A binder for this site on the sulfur carrier protein ThiS must satisfy the backbone of an exposed strand, cover the greasy side chains around it, and accommodate both acidic and basic neighbors. Here the binder is a nanobody. All structures and binding effects are computed estimates that only experiments could confirm.

Target sequence: MPDPETPVPRDGRFLVDGQPHEAFMNITVNGEITVCSEGATLLDLILRLGLSPEKIVVERNRDIVPAGTFAETALQDGDSLELLQFVGGG

Starting nanobody: QVQLQESGGGLVQAGGSLRLSCAASGGITSKYTRGWFRQAPGKEREFVAASAGSRGRPYYADSVRGRFTISRDNAKNTVYLEMNSLKPEDTAVYYCAATLGDFVTLNDPDEYNFWGQGTQVTVSS

A model of the two together, with the target as the first chain:
């Protein structure tokens, strides 16, 4: 558990050993250029946008991404993503 | 307290050049995305250029691509905008901005959390 007054810092995103080679990539999300860190997943994007993973269809480079695989789907430089949200009865 | 301060604006004739600077203080580090936006009277604030991550990968609006260059000096915590071949349409208040995080849509001013006060650039014909 983190200590009571100081939340645990976000590990793993910070370069160690003075290596400043933070790699960024560009992707297109519904037609807009978006910059993200290498290693980001499709689930990371979906949650960042405030979308519900069970309520969207994702097309990546013109292929449908199967539901339930978003966390394992690593984004790559130049990916073109179309995210379509179901508008079922709410 | 995080602060961004622009400098280098002024009056210049069309075809001329100008270099803007944006110095950061407080907790803005080299991980931050740094952007330049501009606003002409009666218009919405529009994207000009951005420098993302510690490598400062540059991105430009189509209207300035090839004429403007964004760069960084991490030792001075400063971002620059070199503006060449200036046109009267470039007349605006130029703002620098900063934000931290992944999945930043670079040309959306609502993505940016920190803003400078602006510096006027006026390009006479």
């Amino acid at each position: 558990m983190p200590d009571p007054e100081t939340p645990v810092p976000r590990d793993g995103r910070f370069l160690v050993d003075g290596q400043p080679h933070e790699a960024f990539m560009n992707i297109t999300v519904n037609g807009e250029i978006t910059v993200c860190s290498e290693g980001a997943t499709l689930l990371d994007l979906i949650l960042r946008l405030g979308l519900s993973p069970e309520k969207i269809v994702v097309e990546r480079n013109r292929d449908i991404v199967p539901a339930g695989t978003f966390a394992e789907t690593a984004l790559q430089d130049g990916d073109s993503l179309e995210l379509l949200q179901f508008v079922g009865g709410g | 307290q995080v602060q961004l301060q622009e400098s280098g604006g002024g009056l210049v004739q069309a075809g001329g050049s100008l270099r803007l600077s944006c110095a950061a203080s407080g907790g803005i580090t080299s991980k931050y995305t740094r952007g330049w936006f501009r606003q002409a009277p009666g218009k919405e604030r529009e994207f000009v250029a951005a420098s993302a991550g510690s490598r400062g990968r540059p991105y430009y609006a189509d209207s300035v691509r090839g004429r403007f260059t964004i760069s960084r000096d991490n030792a001075k915590n400063t971002v620059y905008l070199e503006m060449n071949s200036l046109k009267p349409e470039d007349t605006a208040v130029y703002y620098c901005a900063a934000t931290l995080g992944d999945f930043v849509t670079l040309n959306d001013p609502d993505e940016y959390n920190f803003w400078g006060q602006g510096t006027q650039v006026t390009v006479s014909s």

Numbering runs sequentially along each chain, without an antibody scheme. At the start, binder Phe103 and Val104 in CDR3 pair with the backbone of target Val35, and the Phe103 ring lies between that strand and the helix bearing target Asp44, Leu45 and Arg48. Each step mutates the binder and is compared with the parent, the best design so far.

## Step 1: Position 107

What does p.Asn107Ser do in CDR3?

Prediction: Binding is computed to be stronger. Asn107 only grazes target Glu32, whereas serine hydrogen-bonds to it, suggesting that a short hydroxyl suits this carboxylate. Binder Ser54 also gains a hydrogen bond to the backbone of target Glu22, and binder Arg55 a salt bridge to target Glu38. Ser107 is carried forward.

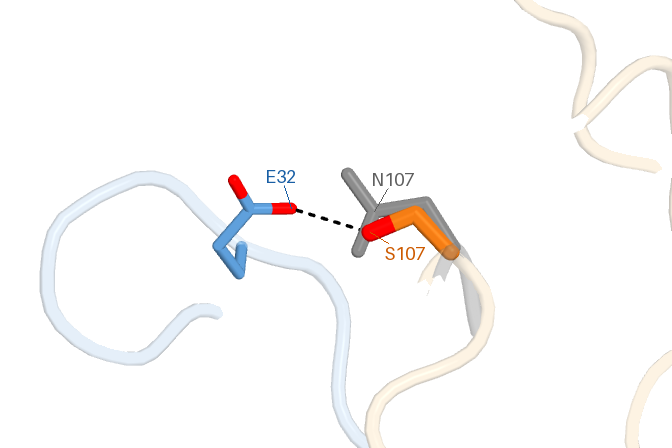
Close-up of p.Asn107Ser near target Glu32, the old binder overlaid on the new pose, with the old side chain gray, the new orange and target residues blue. Throughout, dashed lines are the polar contacts of just the one model drawn; the description keeps to bonds found in a majority of the models.

## Step 2: CDR1 and CDR3

How does p.Thr33Ile + p.Asp102Asn + p.Glu111Asp fare?

Prediction: Predicted affinity is higher. In CDR1, isoleucine rests against target Val35, which threonine hardly reaches. Asn102 keeps contact with target Cys36 and the hydrogen bond to the Ser37 backbone, but loses the one to its side chain. The shorter Asp111 gives up a salt bridge to target Arg48, and the new Ser54 and Arg55 bonds disappear. Added hydrophobic contact may outweigh these losses, though no mutation is isolated. All three are kept.

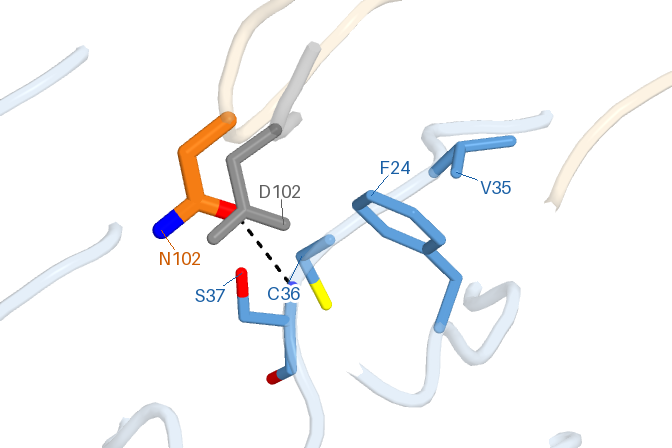
Close-up of p.Asp102Asn with target Phe24, Val35, Cys36 and Ser37.

## Step 3: Position 102

What follows from p.Asn102Phe?

Prediction: Predicted binding is much weaker. The ring leans on target Ser37 and Asp44, replacing asparagine's Cys36 contact and Ser37 hydrogen bond. Binder Phe103 loses its backbone bond to target Val35, and binder Thr105 leaves target Glu32, so the bulk seems to disturb the neighboring loop. The parent stays.

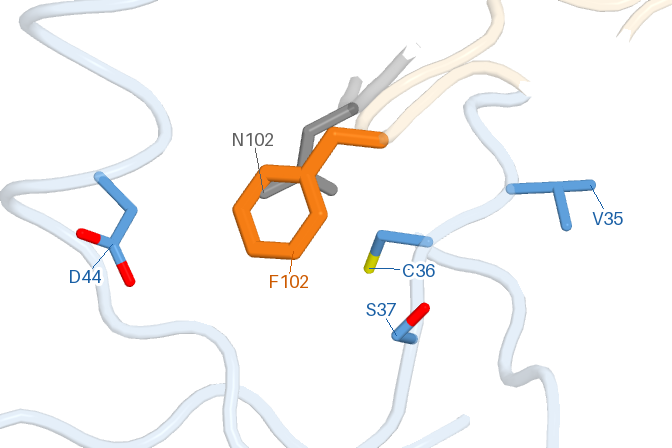
Close-up of p.Asn102Phe with target Val35, Cys36, Ser37 and Asp44.

## Step 4: A phenol at 102

And p.Asn102Tyr?

Prediction: The effect is computed to be strongly unfavorable. No reliable pose emerges, so nothing can be said about what replaces asparagine's contacts with target Cys36 and Ser37. Adding a hydroxyl apparently does not make a ring acceptable here, and Asn102 remains.

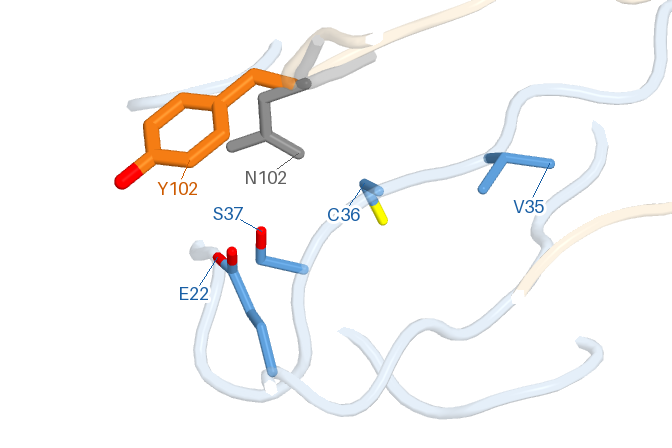
Close-up of p.Asn102Tyr, overlaid on the parent's pose, with target Glu22, Val35, Cys36 and Ser37.

## Step 5: CDR2 and CDR3

What is the effect of p.Ser54Asp + p.Leu106Gln?

Prediction: Predicted affinity is far lower. In CDR2, Asp54 hydrogen-bonds to target His21, which serine only brushes. Gln106 retains the backbone bond to target Ile33 and contact with Val35, but loses leucine's packing against Ile33, plausibly because an amide covers hydrocarbon poorly. The pose shifts, separating binder Tyr59 from target Asn26 and binder Thr105 from target Glu32. Neither mutation is kept.

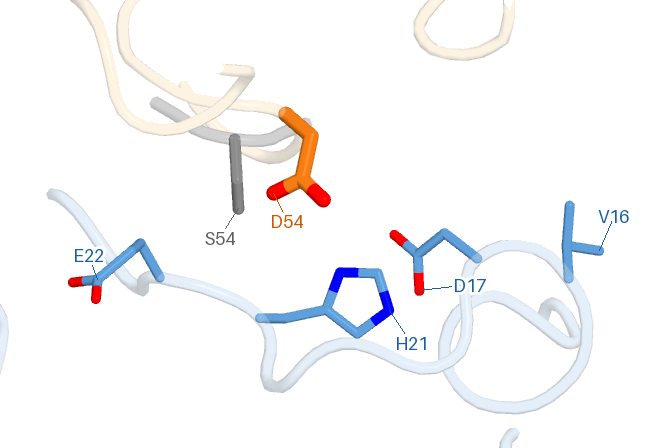
Close-up of p.Ser54Asp with target Val16, Asp17, His21 and Glu22.

## Step 6: Adjacent CDR3 positions

How does p.Gly101Ile + p.Asn102Phe compare?

Prediction: The predicted effect is strongly negative. Position 101 swaps a glancing contact with target Phe24 for one with Arg48, and Phe102 trades target Cys36 and Ser37 for Asp44. Binder Lys31 reaches target Glu22, but the Phe103 backbone bond and Thr105 contact are lost, as with Phe102 alone. The parent is unchanged.

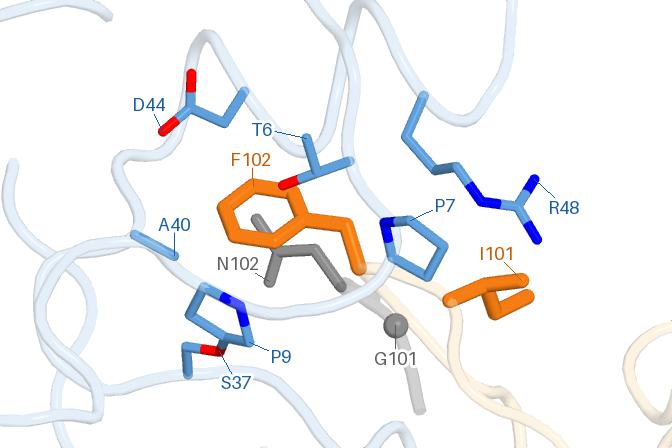
Close-up of p.Gly101Ile + p.Asn102Phe with target residues including Ser37, Ala40, Asp44 and Arg48.

## Step 7: Positions 101, 102 and 108

What about p.Gly101Ile + p.Asn102Phe + p.Asp108Asn?

Prediction: Binding is computed to be weaker. Ile101 again skims target Arg48, while Phe102 lies against target Ser37, Ala40 and Asp44, and binder Phe103 loses its backbone bond. The penalty is smaller than in step 6 and Thr105 keeps its contact, but position 108 has no stable target partner in either form to explain this. The set is dropped.

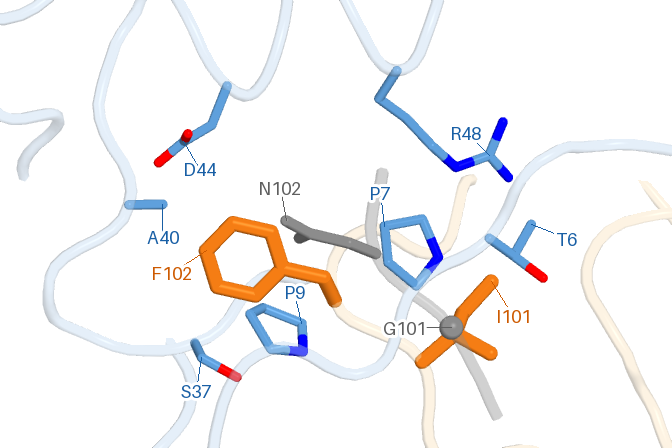
Close-up of p.Gly101Ile + p.Asn102Phe with target Ser37, Ala40, Asp44 and Arg48 among the residues drawn.

## Step 8: Across the three loops

What does p.Lys31Arg + p.Arg55Met + p.Asn102Gly bring?

Prediction: Predicted affinity is lower. Arg31 forms a salt bridge with target Glu22 that lysine lacks, but Met55 abandons arginine's contacts with target Arg13 and Phe14. Gly102 bonds to the backbone of target Ser37 yet loses Cys36. The Phe103 backbone bond and Thr105 contact vanish too, hinting that bulk is not the only way to unsettle this loop. The parent stands.

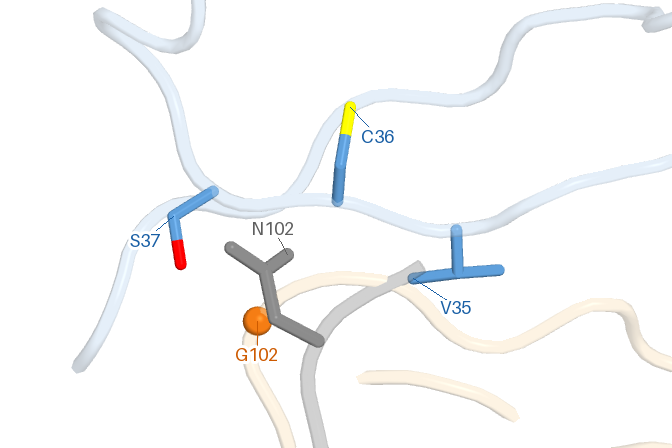
Close-up of p.Asn102Gly with target Val35, Cys36 and Ser37.

## Step 9: Positions 33 and 101

How does p.Ile33Leu + p.Gly101Ile perform?

Prediction: The pair is computed to be favorable. Binder Leu33 preserves the contact with target Val35. Ile101, now beside Asn102, settles against target Val35 and Cys36, where glycine offers no side chain, and binder Tyr59 also gains Val35. Fuller burial of this nonpolar patch is a likely explanation, although the two mutations are not separated. Both enter the parent.

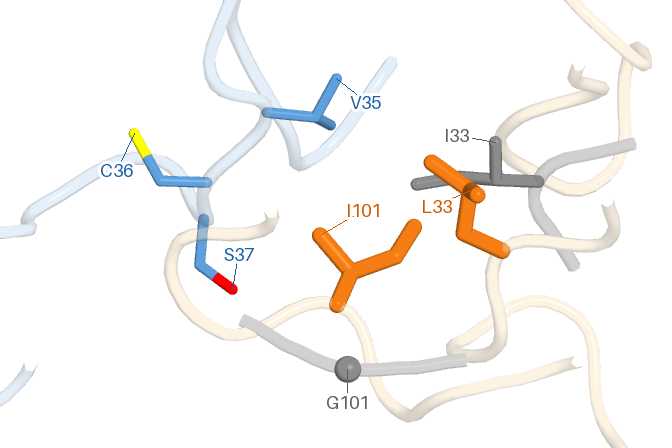
Close-up of p.Ile33Leu + p.Gly101Ile with target Val35, Cys36 and Ser37.

## Step 10: Positions 56 and 102

What happens with p.Gly56Val + p.Asn102Phe?

Prediction: Much weaker binding is predicted. Val56 gives CDR2 a new contact with target Phe24. In this parent, Asn102 has a backbone-mediated hydrogen bond with target Arg48, which Phe102 exchanges for contacts with Ser37, Ala40 and Asp44. The pose moves, and binder Phe103 loses its backbone bond and Thr105 its contact. The pair is discarded.

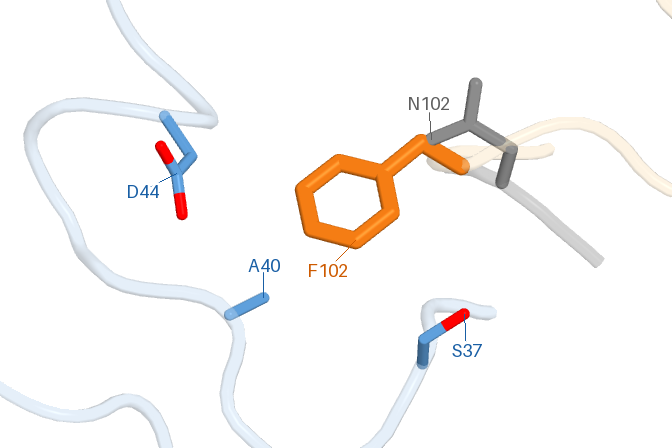
Close-up of p.Asn102Phe, the old binder overlaid on the new pose, with target Ser37, Ala40 and Asp44.

## Step 11: Positions 31, 56 and 102

And p.Lys31Arg + p.Gly56Val + p.Asn102Phe?

Prediction: This combination is computed to be highly unfavorable. Arg31 merely brushes target Phe24, and Val56, like glycine, finds no lasting partner. Phe102 leaves target Arg48 for Ala40 and Asp44, and binder Phe103 again loses its bond to target Val35. Nothing is carried forward.

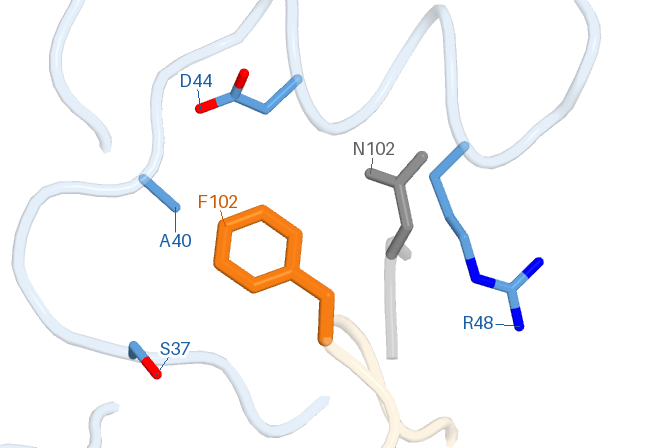
Close-up of p.Asn102Phe with target Ser37, Ala40, Asp44 and Arg48.

## Step 12: CDR1 and CDR2

What comes of p.Lys31Arg + p.Ser54Gly?

Prediction: Predicted affinity is essentially unchanged. Neither original residue holds the target steadily. Arg31 only grazes target Glu22 and Phe24, and Gly54 target His21, so little seems to be at stake at this rim. The parent is retained.

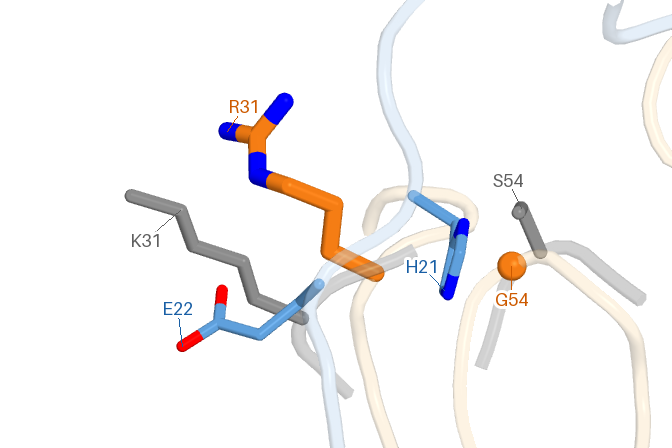
Close-up of p.Lys31Arg + p.Ser54Gly, the old binder overlaid on the new pose, with target His21 and Glu22.

## Step 13: Positions 31, 99 and 102

How does p.Lys31Arg + p.Thr99Val + p.Asn102Phe fare?

Prediction: The predicted effect is negative. Arg31 gains a salt bridge and hydrogen bond with target Glu22 and lies against Phe24, while position 99 stays out of steady contact. Phe102 rests on target Arg48 instead of bonding to it. Binder Phe103 picks up a hydrogen bond to Arg48 but loses the one to target Val35. The rim gains apparently cannot compensate, and the parent stays.

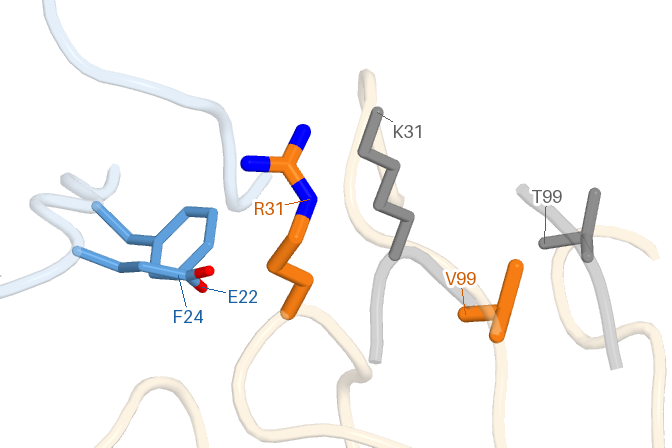
Close-up of p.Lys31Arg + p.Thr99Val with target Glu22 and Phe24.

## Step 14: Positions 28, 102 and 106

What results from p.Ile28Val + p.Asn102Phe + p.Leu106Pro?

Prediction: Predicted binding is weaker. Position 28 has no stable target contact either way, and Phe102 here keeps the bond with target Arg48 while leaning against it. Pro106 still touches target Val35 but loses both packing and backbone pairing with target Ile33, consistent with proline's missing amide hydrogen. Binder Ser107 also releases target Glu32. None is adopted.

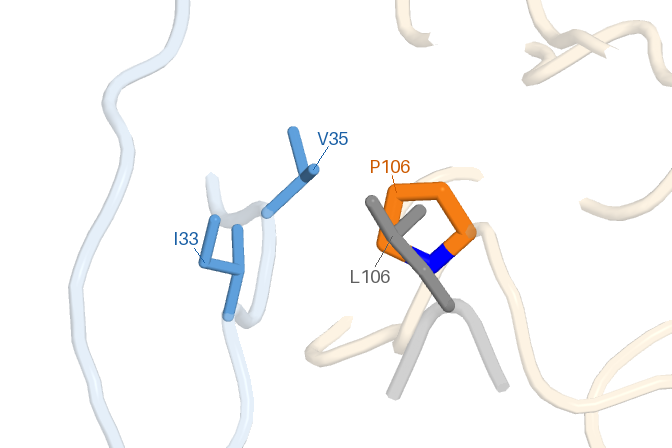
Close-up of p.Leu106Pro with target Ile33 and Val35.

## Step 15: Position 102 beside Ile101

What does p.Asn102Phe alone do in the current parent?

Prediction: Computed affinity is much lower. The bond with target Arg48 gives way to faint contacts with Ser37, Asp44 and Arg48, and binder Phe103 loses its pairing with target Val35. This mutation is therefore enough for a large predicted penalty in two different parents. Asn102 stays.

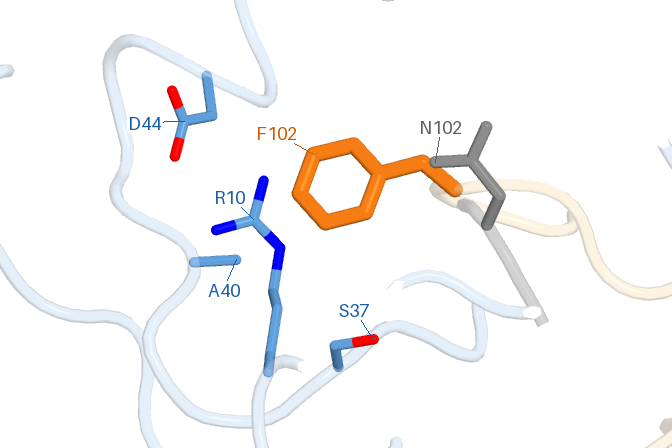
Close-up of p.Asn102Phe, the old binder overlaid on the new pose, with target Arg10, Ser37, Ala40 and Asp44.

## Step 16: Position 103

What is the effect of p.Phe103Ser?

Prediction: It is computed to be very unfavorable, and the variant yields no trustworthy pose. The parent's ring fills a pocket lined by target Ile27, Thr34, Cys36, Ala40, Asp44, Leu45, Arg48 and Leu75. A small polar serine would presumably leave that space empty, removing the loop's anchor. Phe103 is retained.

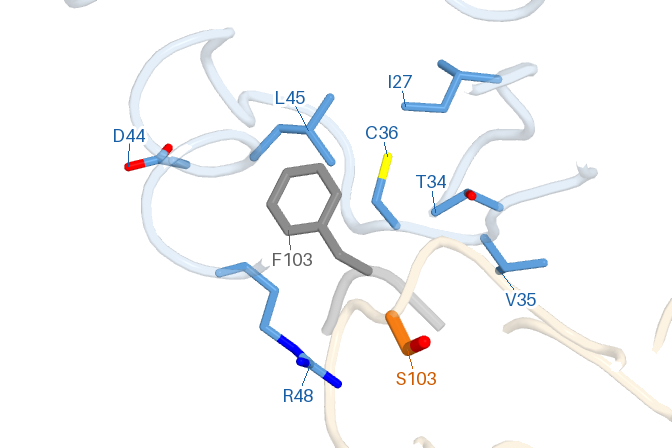
Close-up of p.Phe103Ser, overlaid on the parent's pose, with target Ile27, Thr34, Val35, Cys36, Asp44, Leu45 and Arg48.

## Step 17: Positions 52, 53 and 101

How does p.Ala52Leu + p.Gly53Pro + p.Ile101Leu compare?

Prediction: Predicted affinity falls. In CDR2, Leu52 contacts target Val35 instead of Phe24, and Pro53 moves against Phe24. Leu101 gives up target Val35 and Cys36, only skimming Arg48. Binder Thr105 gains a hydrogen bond to target Thr34, but binder Tyr59 loses Val35. The rearranged hydrophobic cover may fit less well, and the parent stands.

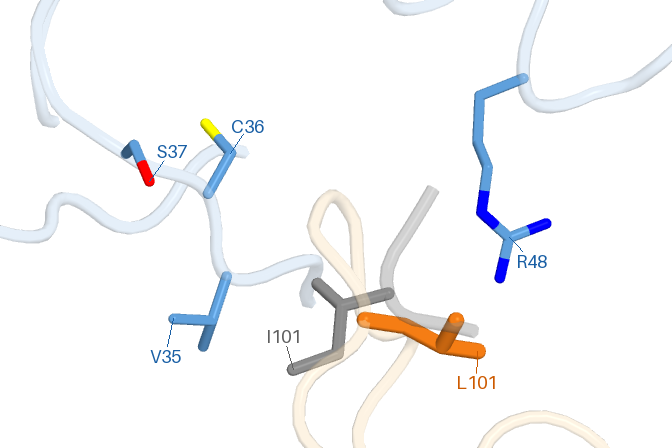
Close-up of p.Ile101Leu with target Val35, Cys36, Ser37 and Arg48.

## Step 18: Positions 59, 102 and 107

What does p.Tyr59Asp + p.Asn102Asp + p.Ser107Met do?

Prediction: Predicted binding is much stronger. Asp102 keeps the hydrogen bond with target Arg48 and adds packing and a salt bridge. Asp59 preserves the hydrogen bond to target Asn26 while shedding tyrosine's packing against Asn26, Ile33 and Val35. Met107 loses the bond to target Glu32 and just brushes Ile33. The charge pair is the clearest gain, but it is not isolated, and the starting design has Asp102 without it. All three are carried forward.

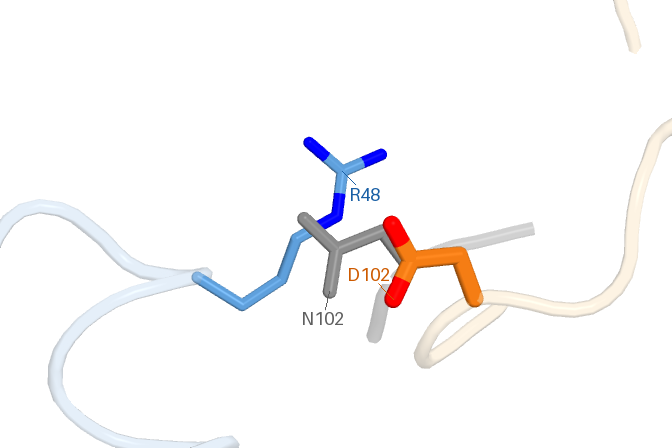
Close-up of p.Asn102Asp with target Arg48.

## Step 19: Positions 55, 59 and 101

What follows from p.Arg55Leu + p.Asp59Ile + p.Ile101Leu?

Prediction: The computed effect is strongly negative. Leu55 meets target Glu22 and Ala23, where arginine only grazes His21, and binder Ala52 gains target Phe24. However, Ile59 cannot maintain the hydrogen bond to target Asn26, and Leu101 keeps target Phe24 and Val35 but loses Cys36. Either loss could contribute. The parent stays.

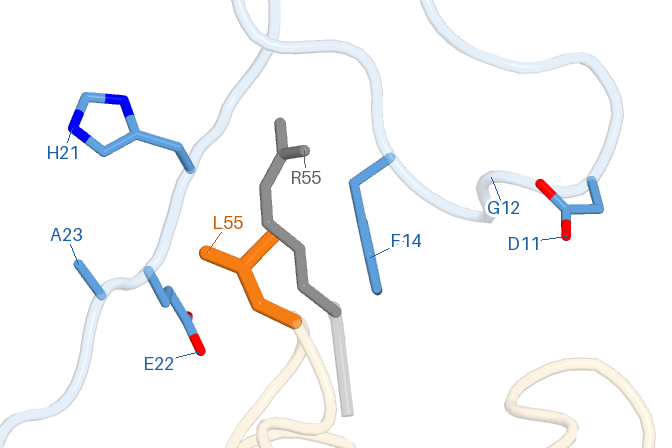
Close-up of p.Arg55Leu with target Asp11, Gly12, Phe14, His21, Glu22 and Ala23.

## What this target wants

The best design comes from step 18 and carries p.Thr33Leu + p.Tyr59Asp + p.Gly101Ile + p.Asn107Met + p.Glu111Asp relative to the start. Its predicted binding is much stronger, and its interface is modelled with confidence.

Final nanobody: QVQLQESGGGLVQAGGSLRLSCAASGGITSKYLRGWFRQAPGKEREFVAASAGSRGRPDYADSVRGRFTISRDNAKNTVYLEMNSLKPEDTAVYYCAATLIDFVTLMDPDDYNFWGQGTQVTVSS

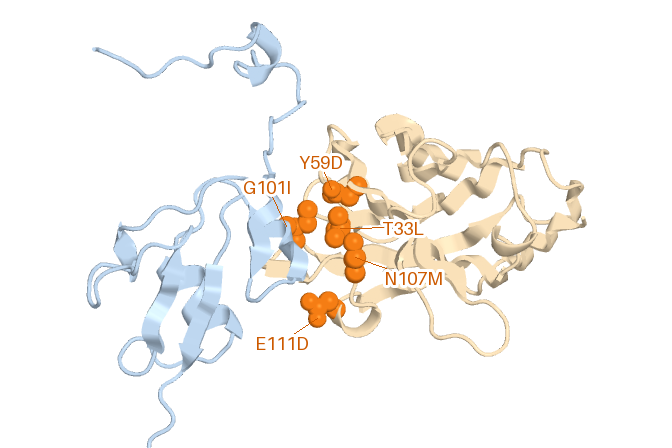
The whole final complex, with the target pale blue, the binder pale orange and side chains that differ from the start as orange spheres.

The predictions favor a CDR3 that pairs with the target strand, through binder Phe103 and Val104 at target Val35 and binder Leu106 at target Ile33, with the Phe103 ring buried between strand and helix. Beside this anchor they favor isoleucine at binder position 101, covering target Phe24, Val35 and Cys36, and a compact polar residue at 102, in the best design an aspartate facing target Arg48. Around the edge, binder Asp59 hydrogen-bonds to target Asn26, binder Arg57 pairs with target Asp77, and binder Ser30 bonds to target Glu22, though the last two positions are never varied.

The predictions most clearly disfavor aromatic rings at binder position 102 and serine at 103. Glycine at 102, leucine at 101, glutamine or proline at 106 and isoleucine at 59 also look best avoided, but appear only in combinations. New contacts near target His21, Glu22 and Phe24 are not predicted to make up for a disturbed CDR3.